User: My target is pantoate kinase from Methanomassiliicoccales: MIAAFCPGHITCFFHPVRSYDPMQAGSRGVGIKLSKGAKVSLEERSDDKIITIMDGTECDCGITKAAIREIDRTRGYNVIIENDLPVGQGFGMSAAGSLAAALCACEAAGKGIEEAFGAAHRSEIAGGGGYGDVSGIRGRSHVPIRSIAGLPPFGKVINSGLRMKNVTVAVLGTPLNTGDTLSNKETVAKIQEYGSRMVTDFIERSSIELLFDYSKEFSEAIGLETQEMKKALSELRKEGNAGMCMLGHSIFTDLSVKKTKEILGDDVLITECHSVGSLPRIVRKS

The starting design is a 90-residue minibinder: MKKFKTRQEAEEYIDYLQDQAEEYIIIAEFSDNPNKDIEKVAKKLFKAINEFLDLSEGLSDEDFIKLAEEYVEIMEEYLDILEELVKKLK

A model of the two together, with the target as the first chain:
Amino acid sequence: MIAAFCPGHITCFFHPVRSYDPMQAGSRGVGIKLSKGAKVSLEERSDDKIITIMDGTECDCGITKAAIREIDRTRGYNVIIENDLPVGQGFGMSAAGSLAAALCACEAAGKGIEEAFGAAHRSEIAGGGGYGDVSGIRGRSHVPIRSIAGLPPFGKVINSGLRMKNVTVAVLGTPLNTGDTLSNKETVAKIQEYGSRMVTDFIERSSIELLFDYSKEFSEAIGLETQEMKKALSELRKEGNAGMCMLGHSIFTDLSVKKTKEILGDDVLITECHSVGSLPRIVRKS
Amino acid sequence: MKKFKTRQEAEEYIDYLQDQAEEYIIIAEFSDNPNKDIEKVAKKLFKAINEFLDLSEGLSDEDFIKLAEEYVEIMEEYLDILEELVKKLK
Repeated sequence: MIAAFCPGHITCFFHPVRSYDPMQAGSRGVGIKLSKGAKVSLEERSDDKIITIMDGTECDCGITKAAIREIDRTRGYNVIIENDLPVGQGFGMSAAGSLAAALCACEAAGKGIEEAFGAAHRSEIAGGGGYGDVSGIRGRSHVPIRSIAGLPPFGKVINSGLRMKNVTVAVLGTPLNTGDTLSNKETVAKIQEYGSRMVTDFIERSSIELLFDYSKEFSEAIGLETQEMKKALSELRKEGNAGMCMLGHSIFTDLSVKKTKEILGDDVLITECHSVGSLPRIVRKS
Repeated sequence: MKKFKTRQEAEEYIDYLQDQAEEYIIIAEFSDNPNKDIEKVAKKLFKAINEFLDLSEGLSDEDFIKLAEEYVEIMEEYLDILEELVKKLK
């Protein structure tokens, strides 16, 4: 049995970059790597099947299976995925799970971490997952700047040098439909305009203050905030800083979990995180 | 005592200490025999990191390094405790 952990990742502002070559595709953006993420265990099967169990329930998990199959075409695996944060809420959990699984498969096959990044990224692009999360996680930065989309030798991630001591995340409702969002031409045009300018500017002058200012400007300009989200963000901003996790029905804040619960109420799923600079890693091999 | 020649060397070492503590927490979470003391000790290490970061804001490179050498001693003590607790997991 081999086990790995991969940090989650949120995007504060961004724009997608499409390409026929998935190694050149993804997004430019500014994100935060999270202390919470995905734990994945791989156990070899006697047959050639890949069975995925996510948070105690068997799932299709096609992106994860595709990433493993790119690395190991013959062996079967039981894949157990334990998520610290909900999937589909802008926390990069699909990418984290796929990366941790790919890393386990690479360990079993005697392959390196760069092959795991490649397999997970290609599978995310092909499967319509989060486009920038794998490249963001690959950066050794608490607040990675994806300056050029994709993975090396094409993509580039700049280490901003910024950290967040506290990153409280909250889920405000059922997931947003990411496919509908990215199919709307007016919304996509705004994402491209604001995201491109903000990322370019953030490369030249980065700060935690600017991160939150641009997160606010971005989510307001592109029109993705629900009424519940607008209210939550407004109340949190009276006490601290807050932003929308792209593209989740979720927010992040530098306020404590206790203060966030006081503001948003006890019925809201709220999780305490902090930023990390670490890469995905093997944590058990037996 | 750990000594640093540059600010960057100190920053990289503190990142390493944080990464090791994160790894020990994750290893404990995969254990069949959880130990709540591991998370508590790791939080003390994280608190020491955060105190250092707050106090080091605006310091010259020389004063930054001096403060880092002091705080790294505390962080290493907590990391040693974490390592021993993790070794006791079955």

How does it sit on the target?

Advisor: All structures and binding outcomes here are computed predictions, not laboratory measurements. Along the binder's first helix, D15 and Q18 meet target R163, E22 hydrogen-bonds to target H274, D19 rests on target S278, and E23 forms a salt bridge with target R281. Binder I26, E29 and F30 cover target strands around A3, F5, K39 and V283. From the second helix, F46, N50, L53 and D54 reach the target's H274, R163 and K165.

User: Does E23F/I49L make the binder–target association less stable?

Advisor: No, the predicted association becomes more stable. F23 gives up the salt bridge but still lies against target R281 and now reaches target V283, suggesting that a ring suits this partly nonpolar surface. L49 only grazes target R163. Binder Q20 gains a hydrogen bond to target R281, and L53 gains contact with target K165. Neither mutation can be credited alone. Both enter the template, the best design so far, on which each new trial builds.

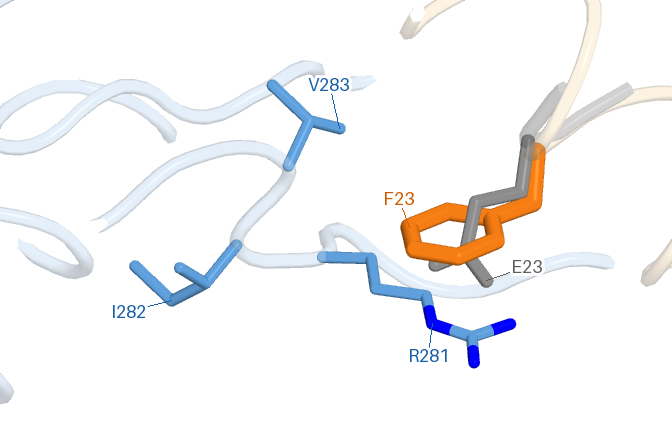
E23F beside target R281 and V283, with the old side chain gray, the new one orange and target residues blue. Here and below, any dashes link polar atoms that lie close in one sampled model; the text goes by what most predictions agree on, which may be fewer bonds.

User: Rate Q18R/F30I as a modification.

Advisor: Very harmful, most likely. In the template, Q18 hydrogen-bonds to target R163, while F30 lies against target A3, K39 and V283. The variant cannot be placed reliably, so charge repulsion and lost ring packing are only possible explanations.

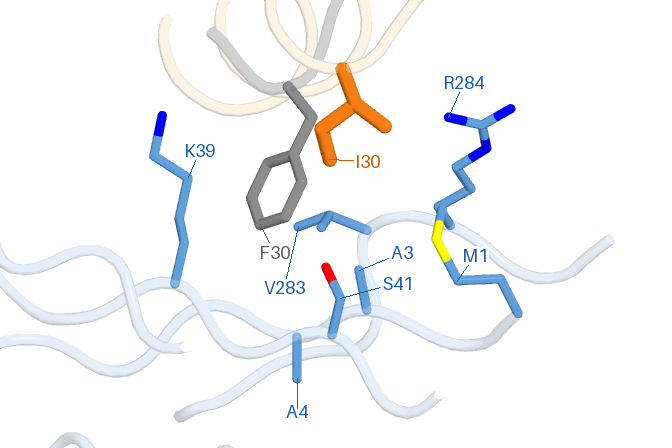
F30I near target A3, K39 and V283.

User: Explain what Q20V/F30Y does to binding.

Advisor: It greatly impairs predicted binding. Y30 keeps the ring's packing but trades a backbone hydrogen bond with target R284 for bonds to the backbone of target A4 and V40. V20 cannot hydrogen-bond to target R281, and binder F23 loses target V283. New bonds from binder D19 to target R281 apparently do not compensate.

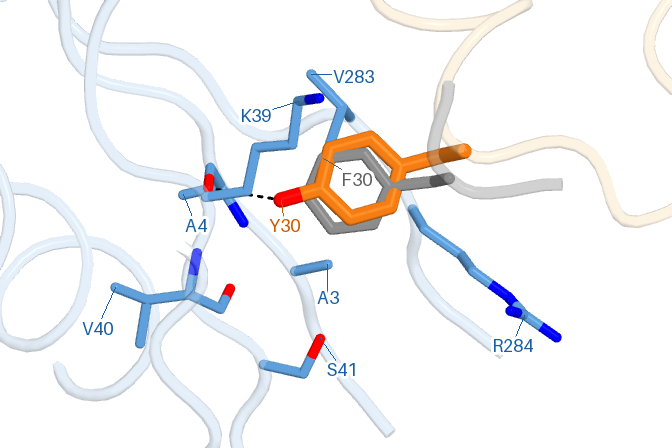
F30Y near target A4, K39 and V40.

User: Predict the consequence of D19F/L49Y for target engagement.

Advisor: Probably much weaker engagement. The template's D19 pairs with target R140 and rests on target S278. Phenylalanine removes that charge and both mutations add bulk, but no dependable pose emerges to show what matters.

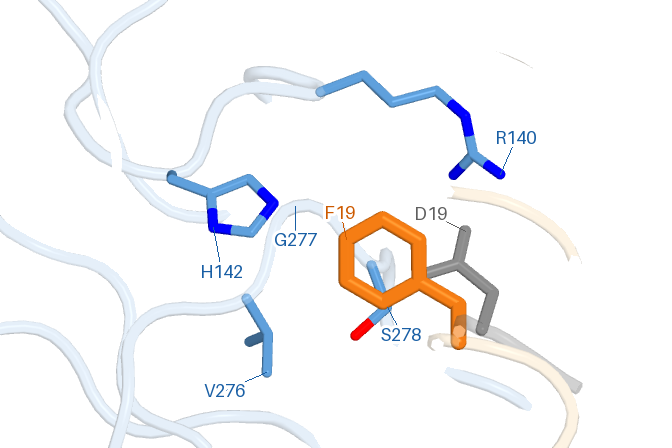
D19F near target R140 and S278, with the variant laid onto the template's pose.

User: Is D15Y/I27N expected to enhance or reduce affinity?

Advisor: It is expected to reduce it sharply. Tyrosine cannot replace D15's salt bridge to target R163, and asparagine puts a polar group where I27 brushes target V283. Either could contribute, and the new contacts are uncertain.

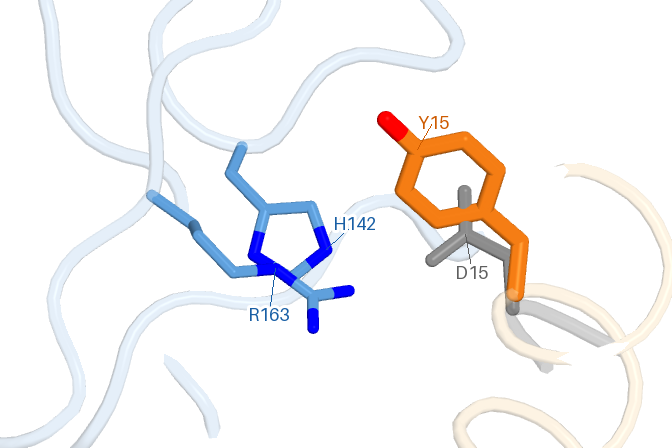
D15Y near target H142 and R163, overlaid on the template's pose.

User: Does D15A make the association less stable?

Advisor: Yes, it is modelled as less stable. Alanine hardly reaches target R163, so the lost salt bridge is the likely cost.

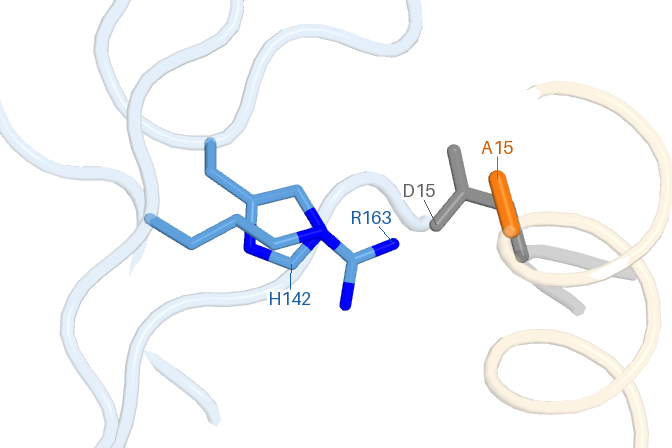
D15A beside target H142 and R163.

User: How would you rate D19S?

Advisor: Most likely very harmful. Serine loses the salt bridge to target R140 and only skims target S278 and R281. Since a small residue also fares badly, aspartate's charge seems important here.

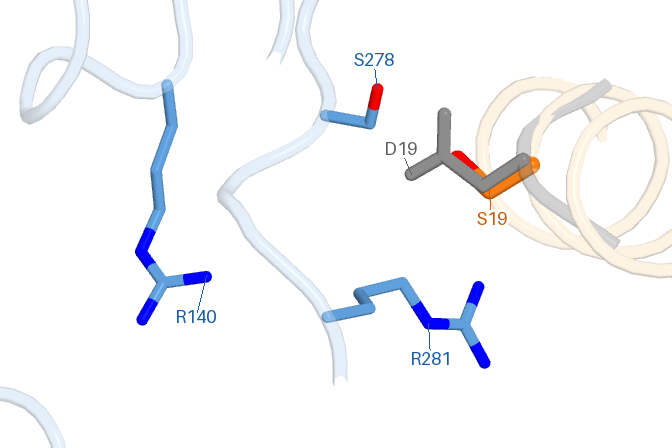
D19S among target R140, S278 and R281.

User: What does F23W do to binding?

Advisor: It leaves predicted binding about unchanged. The larger ring keeps target R281 and V283 and adds target I282, while binder E22 settles against target H274. However, binder Q20 loses its bond to target R281, and L53 loses target K165. These changes may cancel out, and the template keeps F23.

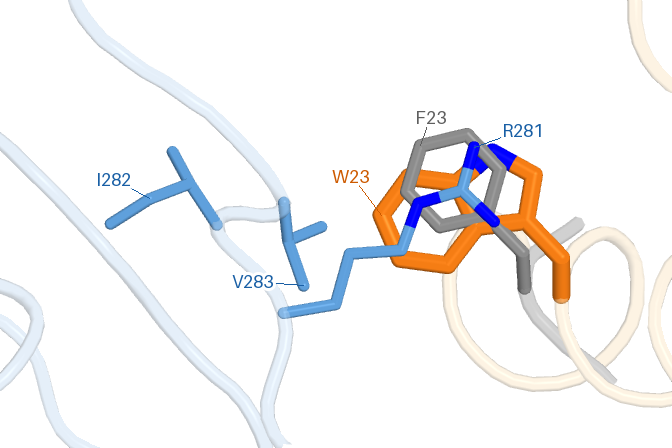
F23W beside target R281, I282 and V283.

User: Predict how L53Q affects engagement.

Advisor: Probably weaker engagement. Leucine lies against target R163 and K165, whereas glutamine scarcely meets either. The hydrocarbon stems of these charged residues seem to prefer a nonpolar neighbour.

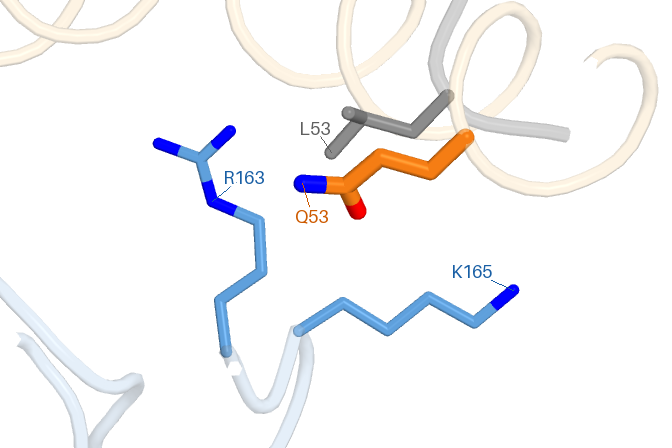
L53Q beside target R163 and K165.

User: Should D19R raise or lower affinity?

Advisor: It is expected to lower it greatly. A positive charge replaces the acid paired with target R140. Repulsion is plausible, though there is no reliable pose to confirm it.

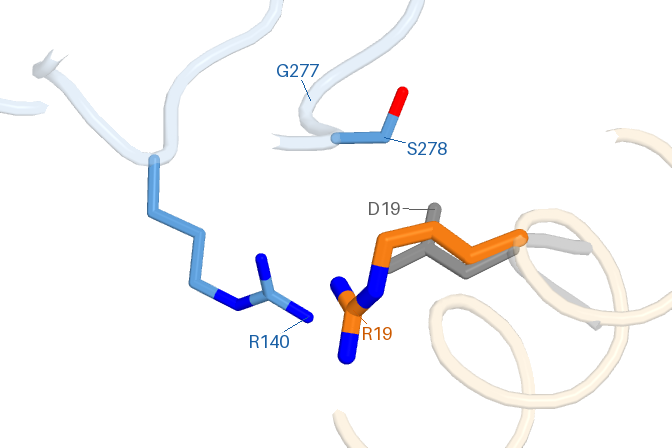
D19R near target R140 and S278, superimposed on the template's pose.

User: Does D15W destabilize the association?

Advisor: Yes, the predicted association is far less stable. Tryptophan removes the charge facing target R163 and may be too bulky there, but its placement is unresolved.

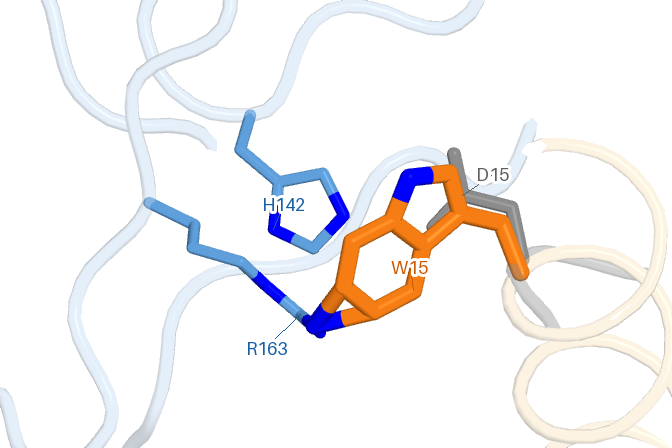
D15W near target H142 and R163.

User: Rate F30Y on its own.

Advisor: Harmful, most likely. Y30 keeps target K39 but loses target A3, V283 and R284, and binder E29 no longer lies against that lysine. The added hydroxyl may fit this patch poorly. The setback is smaller than with Q20V/F30Y, suggesting that Q20V adds harm in that pair.

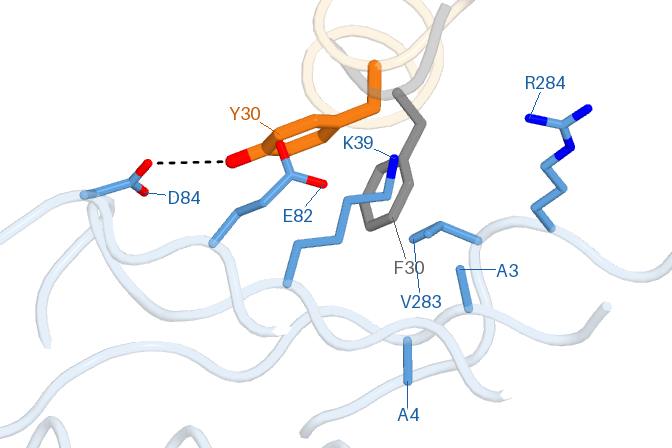
F30Y near target A3, K39 and V283.

User: Explain the effect of F30I/F46T.

Advisor: It severely impairs modelled binding. Two rings disappear, one covering target A3, K39 and V283, the other just brushing target H274. The variant has no trustworthy placement, and the two effects cannot be separated.

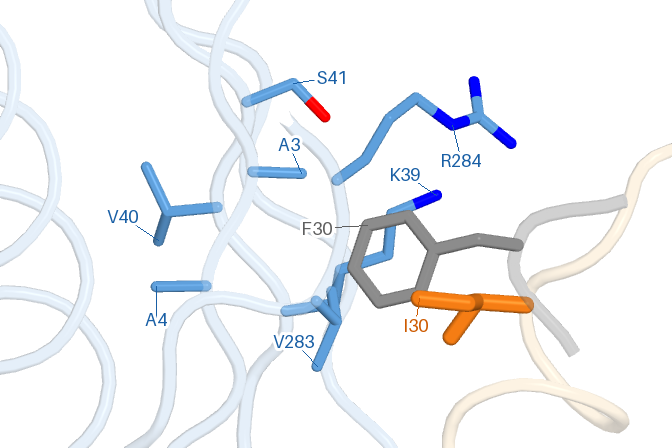
F30I near target A3, V283 and R284.

User: What is the likely consequence of F30V for engagement?

Advisor: It probably weakens. Valine contacts target V283 and R284 and keeps the backbone hydrogen bond, but loses target A3 and K39. A new salt bridge from binder D32 to target R284 apparently cannot replace the ring's reach.

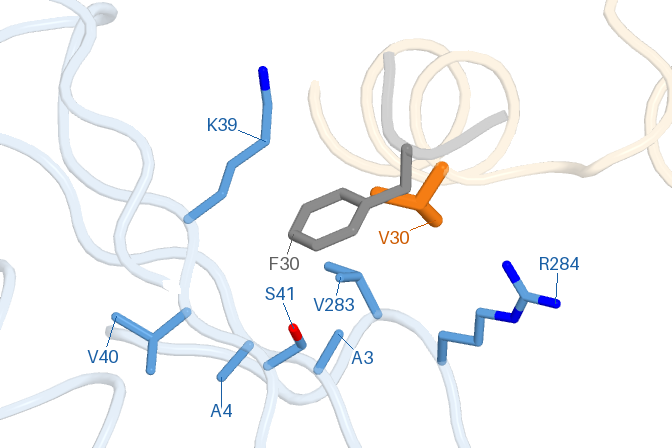
F30V among target A3, K39, V283 and R284.

User: Is E22D expected to enhance or reduce affinity?

Advisor: It is expected to enhance it greatly. The shorter acid keeps its hydrogen bond to target H274 and gives up contact with target V276. Binder D15 gains a hydrogen bond to target H142, and binder F46 now rests against target H274. The shorter side chain may let both helices seat better. E22D joins the template.

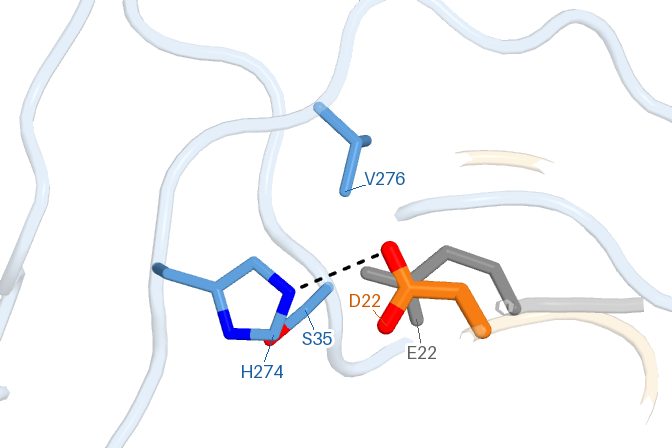
E22D beside target H274 and V276.

User: Does D15L make the association less stable?

Advisor: Yes, much less stable in the prediction. Leucine loses both the hydrogen bond to target H142 and the salt bridge to target R163, merely grazing the histidine. Roughly similar size seems no substitute for the carboxylate.

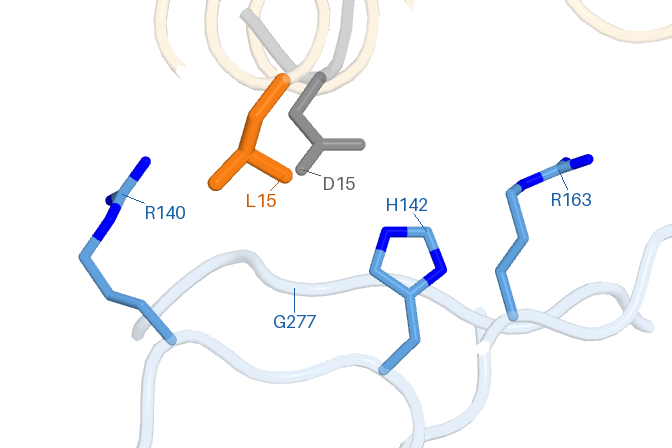
D15L near target H142 and R163.

User: Rate E29V/F30V as a modification.

Advisor: Very harmful, most likely. The template's E29 forms a salt bridge with target K39, though it also lies near the like-charged target D84. Losing that bridge along with the F30 ring may outweigh any relief from repulsion, but the variant's pose is too uncertain to tell.

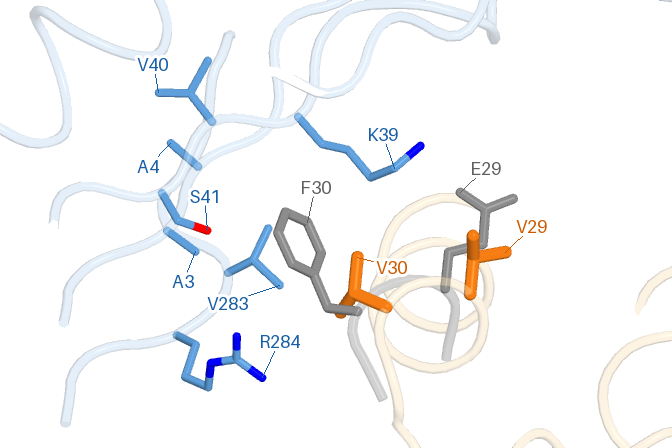
E29V/F30V near target A3, K39 and V283, overlaid on the template's pose.

User: Which design is best overall?

Advisor: The one carrying E22D/E23F/I49L, which has a confidently modelled interface and is predicted to bind far better than the start: MKKFKTRQEAEEYIDYLQDQADFYIIIAEFSDNPNKDIEKVAKKLFKALNEFLDLSEGLSDEDFIKLAEEYVEIMEEYLDILEELVKKLK

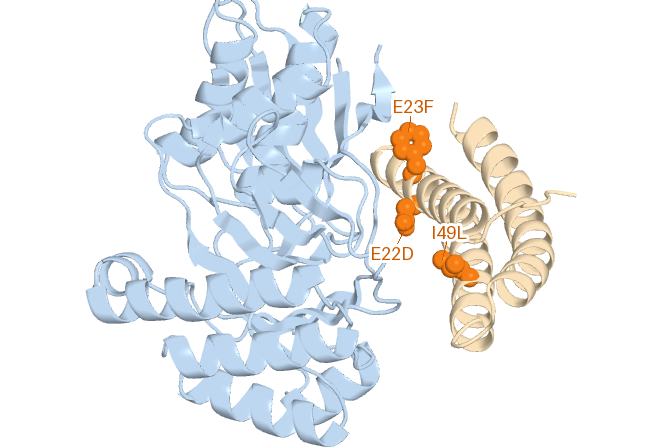
The whole final complex, with the target pale blue, the binder pale orange and the E22D/E23F/I49L side chains as orange spheres.

User: What does this target want from a binder?

Advisor: Facing the target's loops, the predictions favor aspartates at binder positions 15, 19 and 22: the first for target H142 and R163, the second beside target S278 and near R140, and the third for target H274. Over the strands they favor aromatic rings, with phenylalanine or tryptophan at 23 against target R281 and V283, and phenylalanine at 30 spanning target A3, K39 and V283. Leucine at 53 suits target R163 and K165. Binder Q18, Q20, E29 and F46 add supporting contacts, though no trial isolates their value.

The predictions argue against removing the acid at 15 or 19, lengthening it at 22, putting polar glutamine at 53, or exchanging F30 for tyrosine or a smaller branched side chain.